User: The target is a DUF4286 family protein from Bacteroidota. Its site mixes hydrophobic side chains on β-strands with charged residues and a polar helical flank. How can an 81-residue minibinder cover the greasy part while satisfying the polar groups around it?

Target: MIIYNVTVKIDNSVHDEWLEWMKEVHIPDVMATGLFIDSKICKVVVDDDDGGTYSIQYTANSMDDYNKYQKEFAAKLQEEHTTKYKDKFVAFRTIMVVSKEFKL

Starting binder: RIVEVTVQIPTAKGGNHSNDEKLVKVILDADKNTLKLILDGKETTINADSDDEIEKYAKDNGLQPKALLFVVKYLKHLAKQ

In silico complex, binder last:
């Protein structure tokens, strides 16, 4: 299993509308590709945050599914976000391989 | 305290588009206030408390300065936990 994590700092001037758009439009569109089995959007608890820092996590069944997302969908979906919120956010990405999952 | 991450950082030309990112290994030594940055096999060590050095590294390597500053700020936050 692969976790595709996007860490975003969103400018306070657009925070509420961005968060609603993420929940209602952008994340559902990423999920609609069928390449991720679940997603979470989490507010990161940090001090001195002028806007909001969020972690958006997408779980893929395999590296192949993640690579297919990057090849076929990522450019268009990320361009939609960047065009809408130009100069209002910064982001970086982390790709993680799940070593073990623990459940209660 | 040492905190390390390998991250995809946006290039100056690509905005926050994933196809226009570079993979950078970032190692914060919080006790020494040093950053070790590894990009394309090349290692650079800079002052972790100097925004000017962080911005210069980003510009010299085609990275968005704001994105690298954000990564460093985030690592400093993790080092406090």
């Amino acid at each position: 299993m692969i976790i595709y994590n996007v860490t975003v700092k969103i400018d306070n001037s657009v925070h509420d509308e961005w968060l609603e758009w993420m929940k209602e439009v952008h994340i559902p569109d990423v999920m609609a590709t069928g390449l991720f089995i679940d997603s979470k959007i989490c507010k990161v608890v940090v001090d001195d945050d002028d806007g909001g820092t969020y972690s958006i996590q997408y779980t893929a069944n395999s590296m192949d599914d993640y690579n297919k997302y990057q090849k076929e969908f990522a450019a268009k979906l990320q361009e939609e976000h960047t065009t809408k919120y130009k100069d209002k956010f910064v982001a970086f990405r982390t790709i993680m391989v799940v070593s073990k999952e623990f459940k209660l | 305290r040492i905190v390390e991450v390998t991250v995809q950082i946006p290039t100056a030309k690509g905005g926050n588009h994933s196809n226009d990112e570079k993979l950078v290994k970032v190692i914060l030594d919080a006790d020494k206030n040093t950053l070790k940055l590894i990009l394309d096999g090349k290692e650079t060590t800079i002052n972790a408390d100097s925004d000017d050095e962080i911005e210069k590294y980003a510009k010299d390597n085609g990275l968005q300065p704001k994105a690298l500053l954000f990564v460093v700020k985030y690592l400093k936050h993790l080092a406090k936990q």

Model: It has to match both shape and charge. At the start, binder Val7, Phe70, Val71 and Tyr74 gather around target Phe92, while binder Gln8 and Glu21 engage target Arg93. All structures and binding effects here are computed predictions, not experimental findings.

User: Each variant mutates the best binder so far, the template. Is Asn16Ser with Glu21Asp and Phe70Trp an improvement?

Model: No, it is a predicted step backward. In the template, Phe70 on the second helix rests against target Thr7, Val8, Lys9, Thr53, Val90 and Phe92, and loop residue Glu21 forms a salt bridge with target Arg93. The variant has no reliable placement. Tryptophan may be too bulky, but its effect is not isolated.

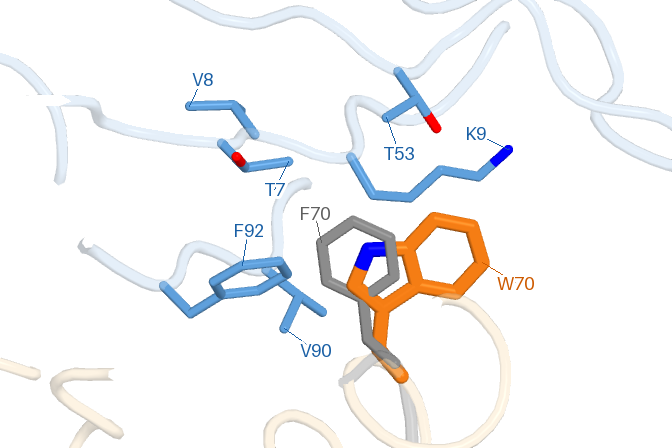
Phe70Trp, with the old side chain gray, the new one orange, and target residues including Val90 and Phe92 blue. In every panel, a dashed line is a polar contact in that particular model; the text counts only contacts that most of the models share.

User: Does Ser18Tyr with Phe70Glu and His77Trp raise, lower or preserve binding?

Model: It lowers predicted binding. The template's Ser18 hydrogen-bonds to target Gln78, and its His77 to the backbone of target Val45. The new contacts are uncertain, but both bonds are at risk, and glutamate would bring charge onto a largely hydrophobic patch.

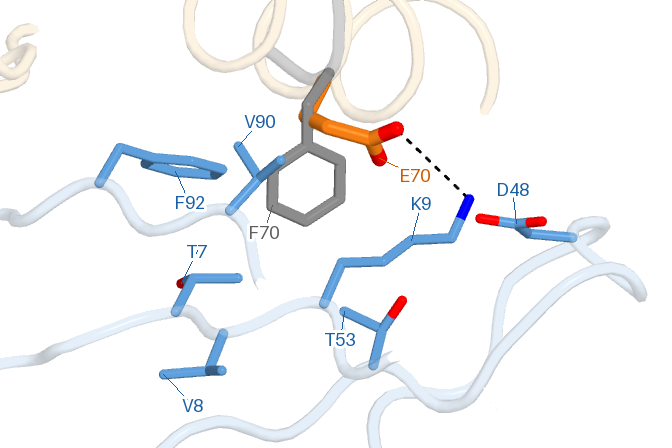
Phe70Glu beside target Lys9, Val90 and Phe92.

User: Would Phe70Thr alone compromise the binder's hold?

Model: Yes, the hold is expected to loosen. No dependable bound arrangement emerges, and threonine is probably too small to cover what the ring covers.

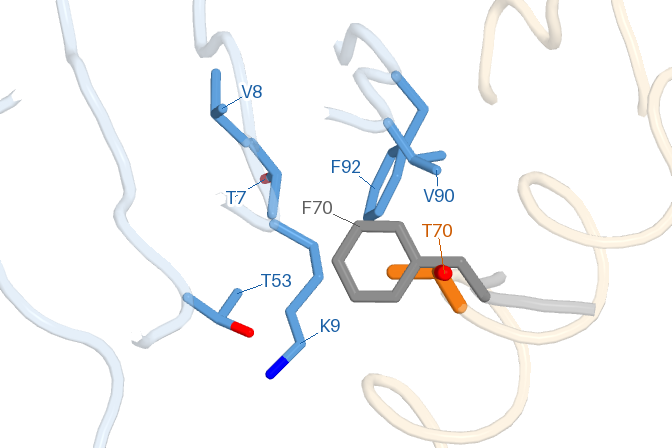
Phe70Thr with target Thr7, Val90 and Phe92.

User: What do Asn16Met, Ala67Leu and Phe70Ile do to the complex?

Model: They weaken it greatly in the prediction, leaving its geometry unresolved. Binder Ala67 only grazes target Ala91, so leucine might crowd that spot, while branched isoleucine may substitute poorly for a flat ring.

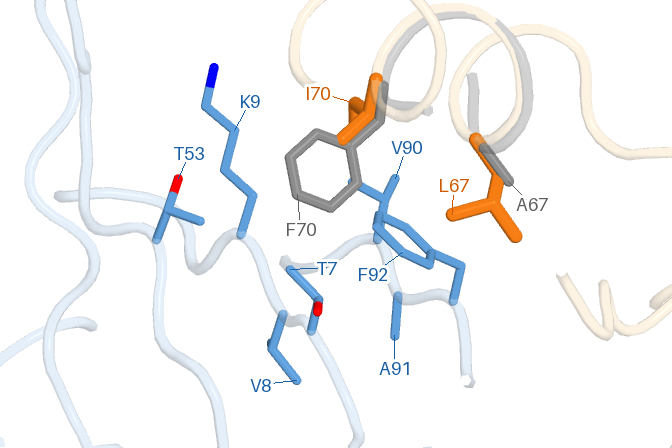
Phe70Ile and Ala67Leu laid onto the earlier design's pose, near target Val90, Ala91 and Phe92.

User: Does binding get worse or better with His17Arg?

Model: Most likely neither, by the prediction. Histidine in this binder loop lies against target Ala75, whereas arginine just brushes target Ala75 and Gln78. That packing seems to matter little, and the template keeps histidine.

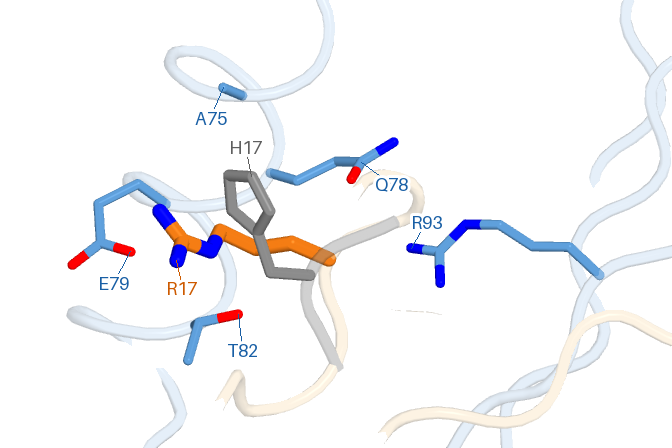
His17Arg near target Ala75 and Gln78.

User: Is Val7Gln with Asn16Val and Glu21Tyr an improvement?

Model: No, it is a large predicted setback, with no trustworthy pose. Glutamine would put a polar group where the binder's first strand meets target Phe92, and tyrosine cannot keep the salt bridge to target Arg93. Either could contribute.

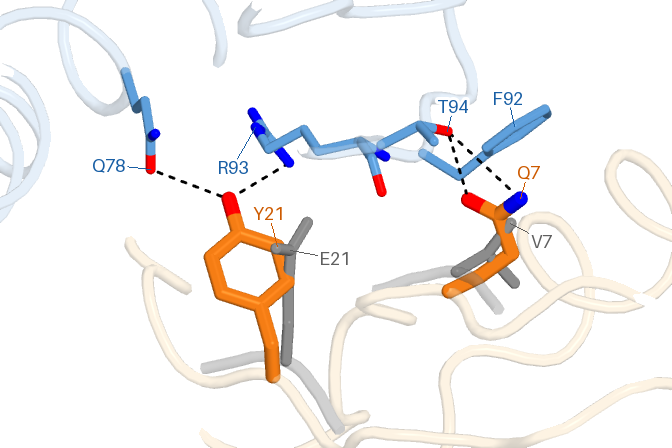
Val7Gln and Glu21Tyr with target Phe92 and Arg93.

User: Does Lys73Glu raise, lower or preserve binding?

Model: It raises predicted binding. Lys73, on the binder's second helix, sits close to the likewise positive target Lys9. Glutamate forms a salt bridge there, apparently turning repulsion into attraction. This variant becomes the template.

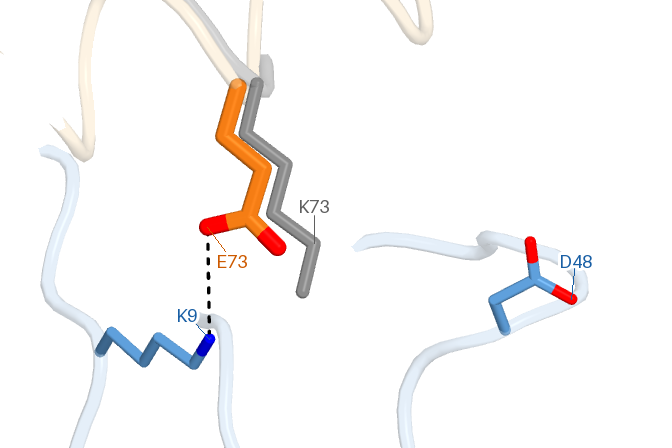
Lys73Glu with target Lys9 and Asp48.

User: Would Asn16Asp, Phe70Leu and Glu73Lys compromise the hold?

Model: Yes, a weaker hold is predicted. Binder Asp16 gains packing on target Phe89 and a salt bridge to target Arg93, and binder Lys66 meets target Val90. However, leucine loses target Thr7, Val8 and Thr53, and the like-charge pairing with target Lys9 returns. Those costs seem to outweigh the gains.

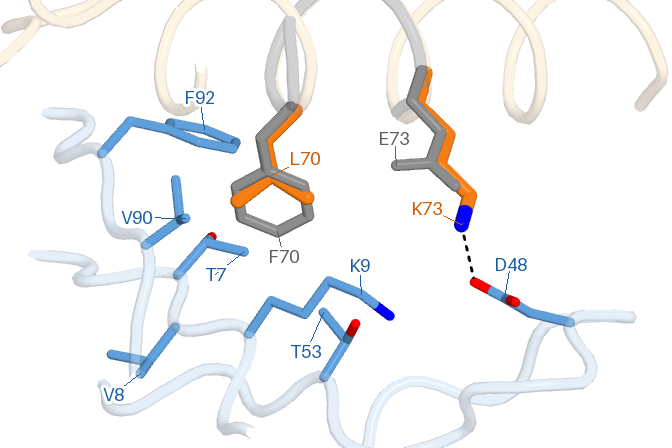
Phe70Leu and Glu73Lys near target Lys9, Val90 and Phe92.

User: What do Val5Leu, Pro10Val and Phe70Tyr do to the complex?

Model: They sharply weaken the modelled complex, and its new contacts cannot be trusted. In the template, Val5 has no steady partner and Pro10 rests on target Ala91. Losing proline could loosen the loop, and tyrosine's hydroxyl may be hard to bury.

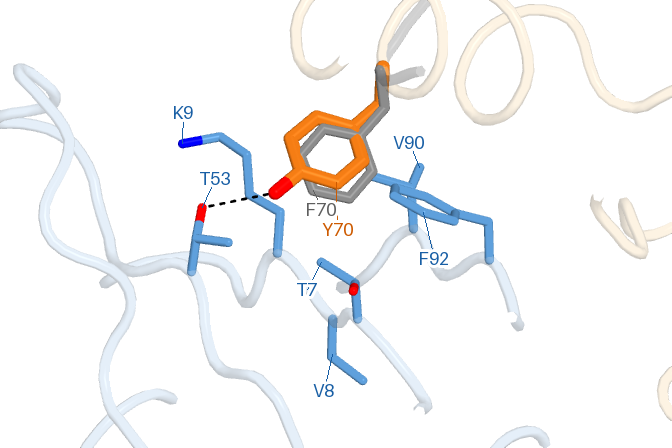
Phe70Tyr beside target Thr7, Thr53 and Phe92.

User: Is binding worse or better with Phe70Met?

Model: Worse, the prediction suggests, with no settled placement. Methionine is hydrophobic but flexible, so the patch around target Val90 and Phe92 seems to need shape as well as greasiness.

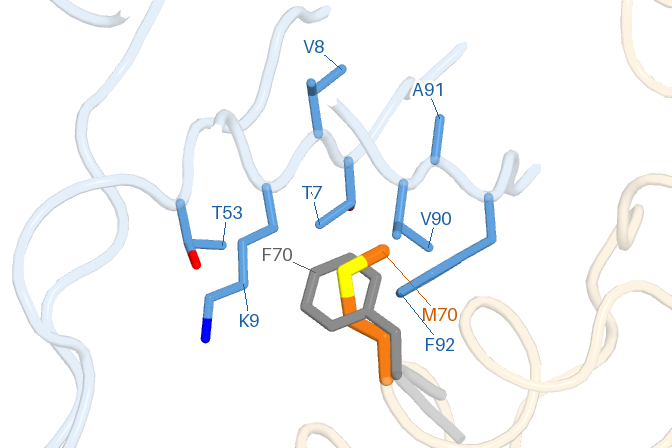
Phe70Met with target Val90, Ala91 and Phe92.

User: Does Gln8Gly with Pro10Val and Tyr74Phe improve on the template?

Model: No, it is computed to bind less well. Binder Gln8 makes a backbone-to-backbone hydrogen bond with target Arg93. Glycine could keep that bond but may make the strand floppy, while phenylalanine removes a hydroxyl near target Phe92. With the pose uncertain, the cause stays open.

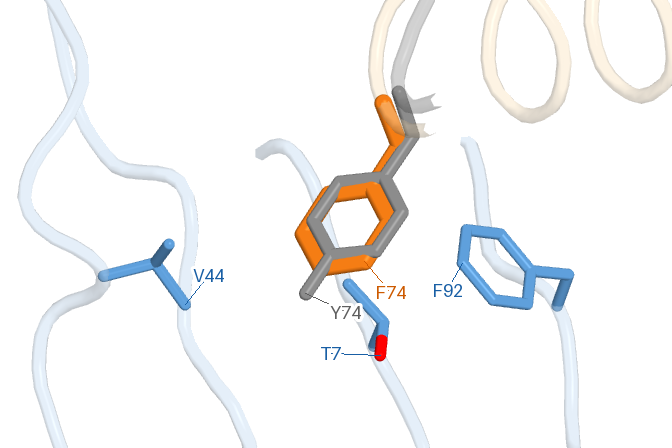
Tyr74Phe near target Thr7, Val44 and Phe92.

User: Does Glu21Asp alone raise, lower or preserve binding?

Model: It raises predicted binding greatly. The shorter acid keeps the salt bridge to target Arg93 but no longer packs against it. Binder Asn16 gains hydrogen bonds to target Thr82 and Arg93, and binder Asn19 to the backbone of target Gln70, suggesting a better-seated loop. Its earlier companions, Asn16Ser and Phe70Trp, may have masked this benefit. Asp21 joins Glu73 in the template.

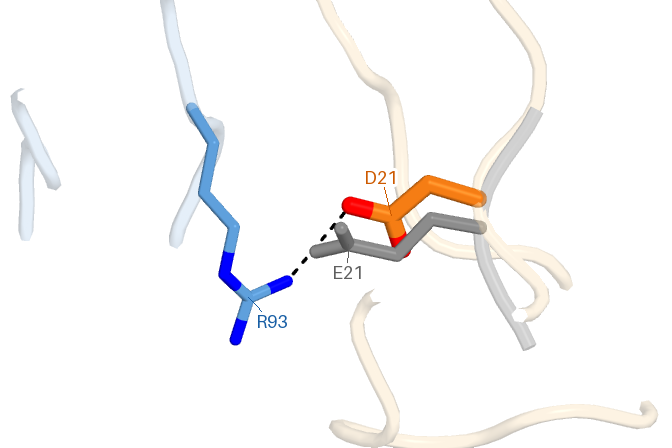
Glu21Asp beside target Arg93.

User: Would Tyr74His compromise the hold?

Model: Yes, according to the prediction. In this template, Tyr74 spans target Thr7, Val44 and Phe92. Histidine keeps only the last, and binder Val7 loses target Thr94. The smaller, more polar ring probably covers this surface less well.

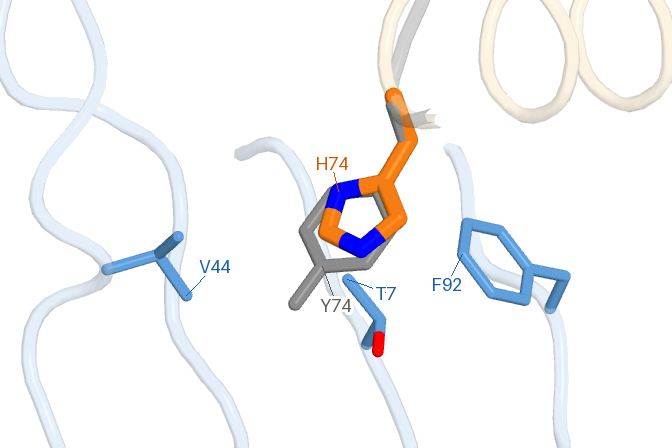
Tyr74His with target Thr7, Val44 and Phe92.

User: What do Gln8Asn, Asn16Tyr and Ala67His do to the complex?

Model: They are predicted to strengthen it. Binder Asn8 preserves the backbone bond to target Arg93. Tyr16 trades side-chain hydrogen bonds for packing across target Gln78, Phe89, Ala91 and Arg93. Where alanine hardly reaches, binder His67 lies on target Val90 and hydrogen-bonds to the target's Ala91 backbone. Binder Lys66 also gains a salt bridge to target Asp87, though some packing elsewhere is lost. Fuller coverage may explain the gain, but no single mutation can take credit. All three enter the template.

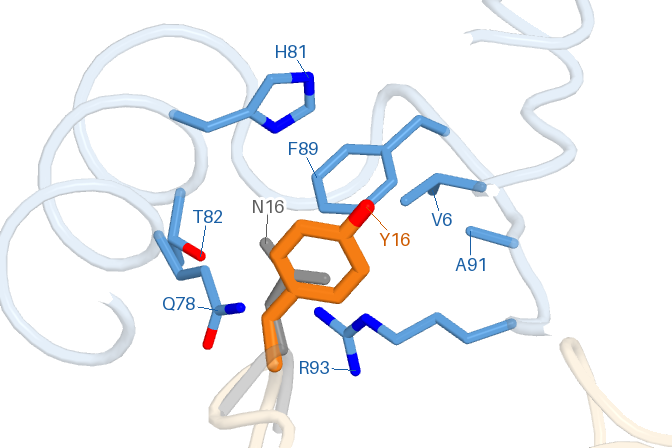
Asn16Tyr among target Gln78, Phe89, Ala91 and Arg93.

User: Is binding worse or better with Thr6Ile, Asn33Gly and His77Asn?

Model: Neither is expected. Binder position 6 skims target Thr94 either way, and position 33 makes no lasting contact. Asn77 gives up histidine's hydrogen bond to target Val45 and most contact with target Val46, so this edge appears tolerant. The template stays.

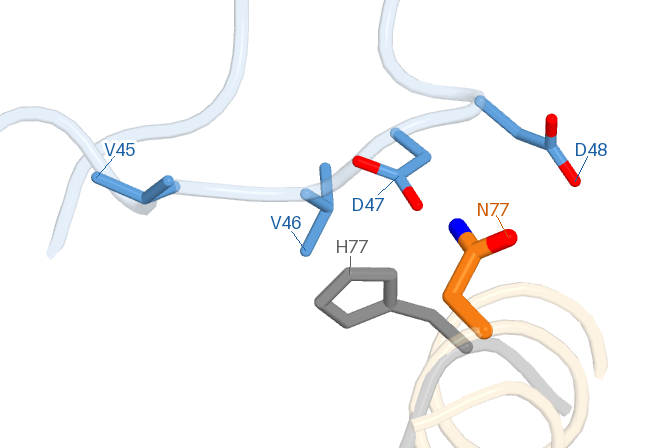
His77Asn near target Val45, Val46 and Asp48.

User: Is Phe70Leu by itself an improvement?

Model: No, it is a big predicted step backward. Leucine still touches target Lys9, Val90, Ala91 and Phe92 but loses target Thr7 and Val8, and binder Lys66 loses its bridge to target Asp87. The ring's reach across the strands appears important.

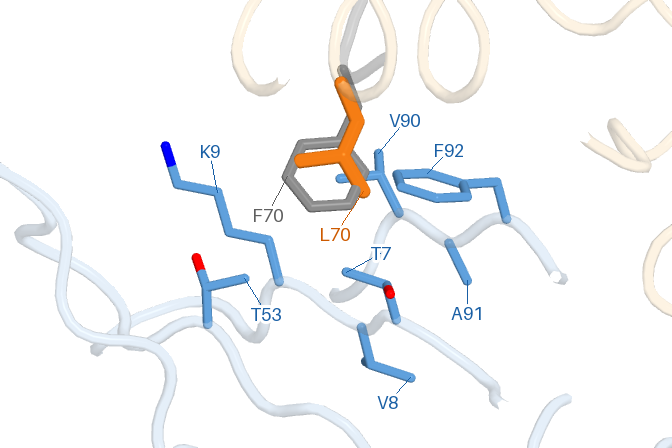
Phe70Leu with target Thr7, Val8 and Phe92.

User: Do Val7Leu, His17Arg and Val71Thr raise, lower or preserve binding?

Model: They lower computed binding. Binder Leu7 adds contact with target Thr94, but Thr71 scarcely reaches target Phe92, where valine packs. Arg17 also forfeits a hydrogen bond that histidine now makes to target Glu79, so this previously neutral mutation may carry a cost here.

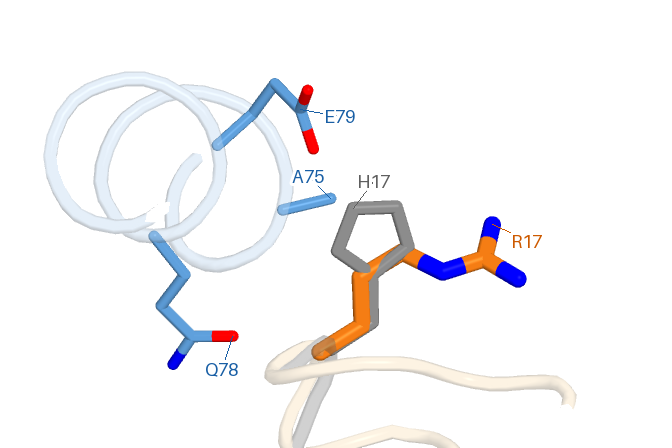
His17Arg beside target Ala75, Gln78 and Glu79.

User: Would Asn8Gln, Tyr16Leu and Phe70His compromise the hold?

Model: Yes, severely, in the prediction. No credible pose remains to explain it, but shrinking binder Tyr16 and making position 70 polar could undermine two broad packing surfaces at once.

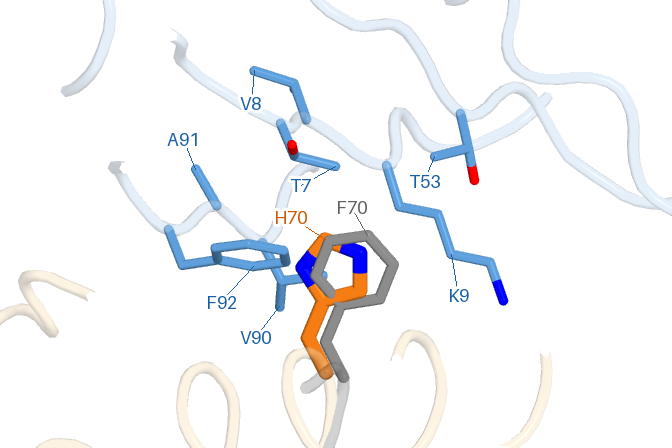
Phe70His near target Thr7, Val90 and Phe92.

User: Which design is best overall, and what does this target want?

Model: The best carries Gln8Asn, Asn16Tyr, Glu21Asp, Ala67His and Lys73Glu. It is predicted to bind far better than the start, with a confidently modelled interface.

Final binder: RIVEVTVNIPTAKGGYHSNDDKLVKVILDADKNTLKLILDGKETTINADSDDEIEKYAKDNGLQPKHLLFVVEYLKHLAKQ

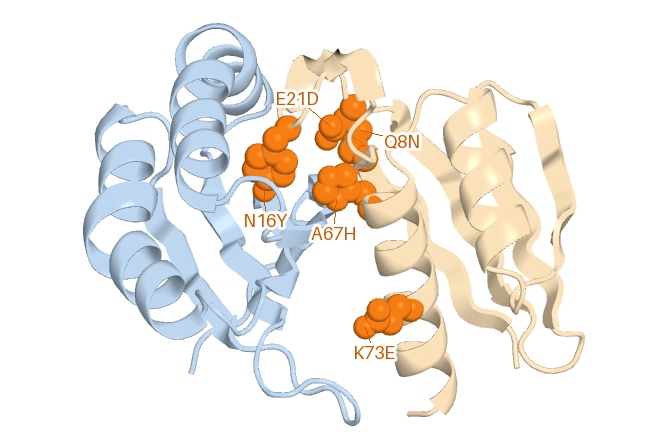
The final complex, with the target pale blue, the binder pale orange and side chains that differ from the start as orange spheres.

The predictions favor phenylalanine at binder position 70, with Val7, Val71 and Tyr74 helping it enclose target Phe92. Around that core they favor glutamate at 73 facing target Lys9, and the short aspartate at 21 and a backbone hydrogen bond from position 8, both to target Arg93. Binder Tyr16 and His67 add ring packing, though they are supported only as a set with Asn8. The predictions argue against replacing binder Phe70, even with another hydrophobic residue, against more polar side chains around target Phe92, and against positive charge beside target Lys9.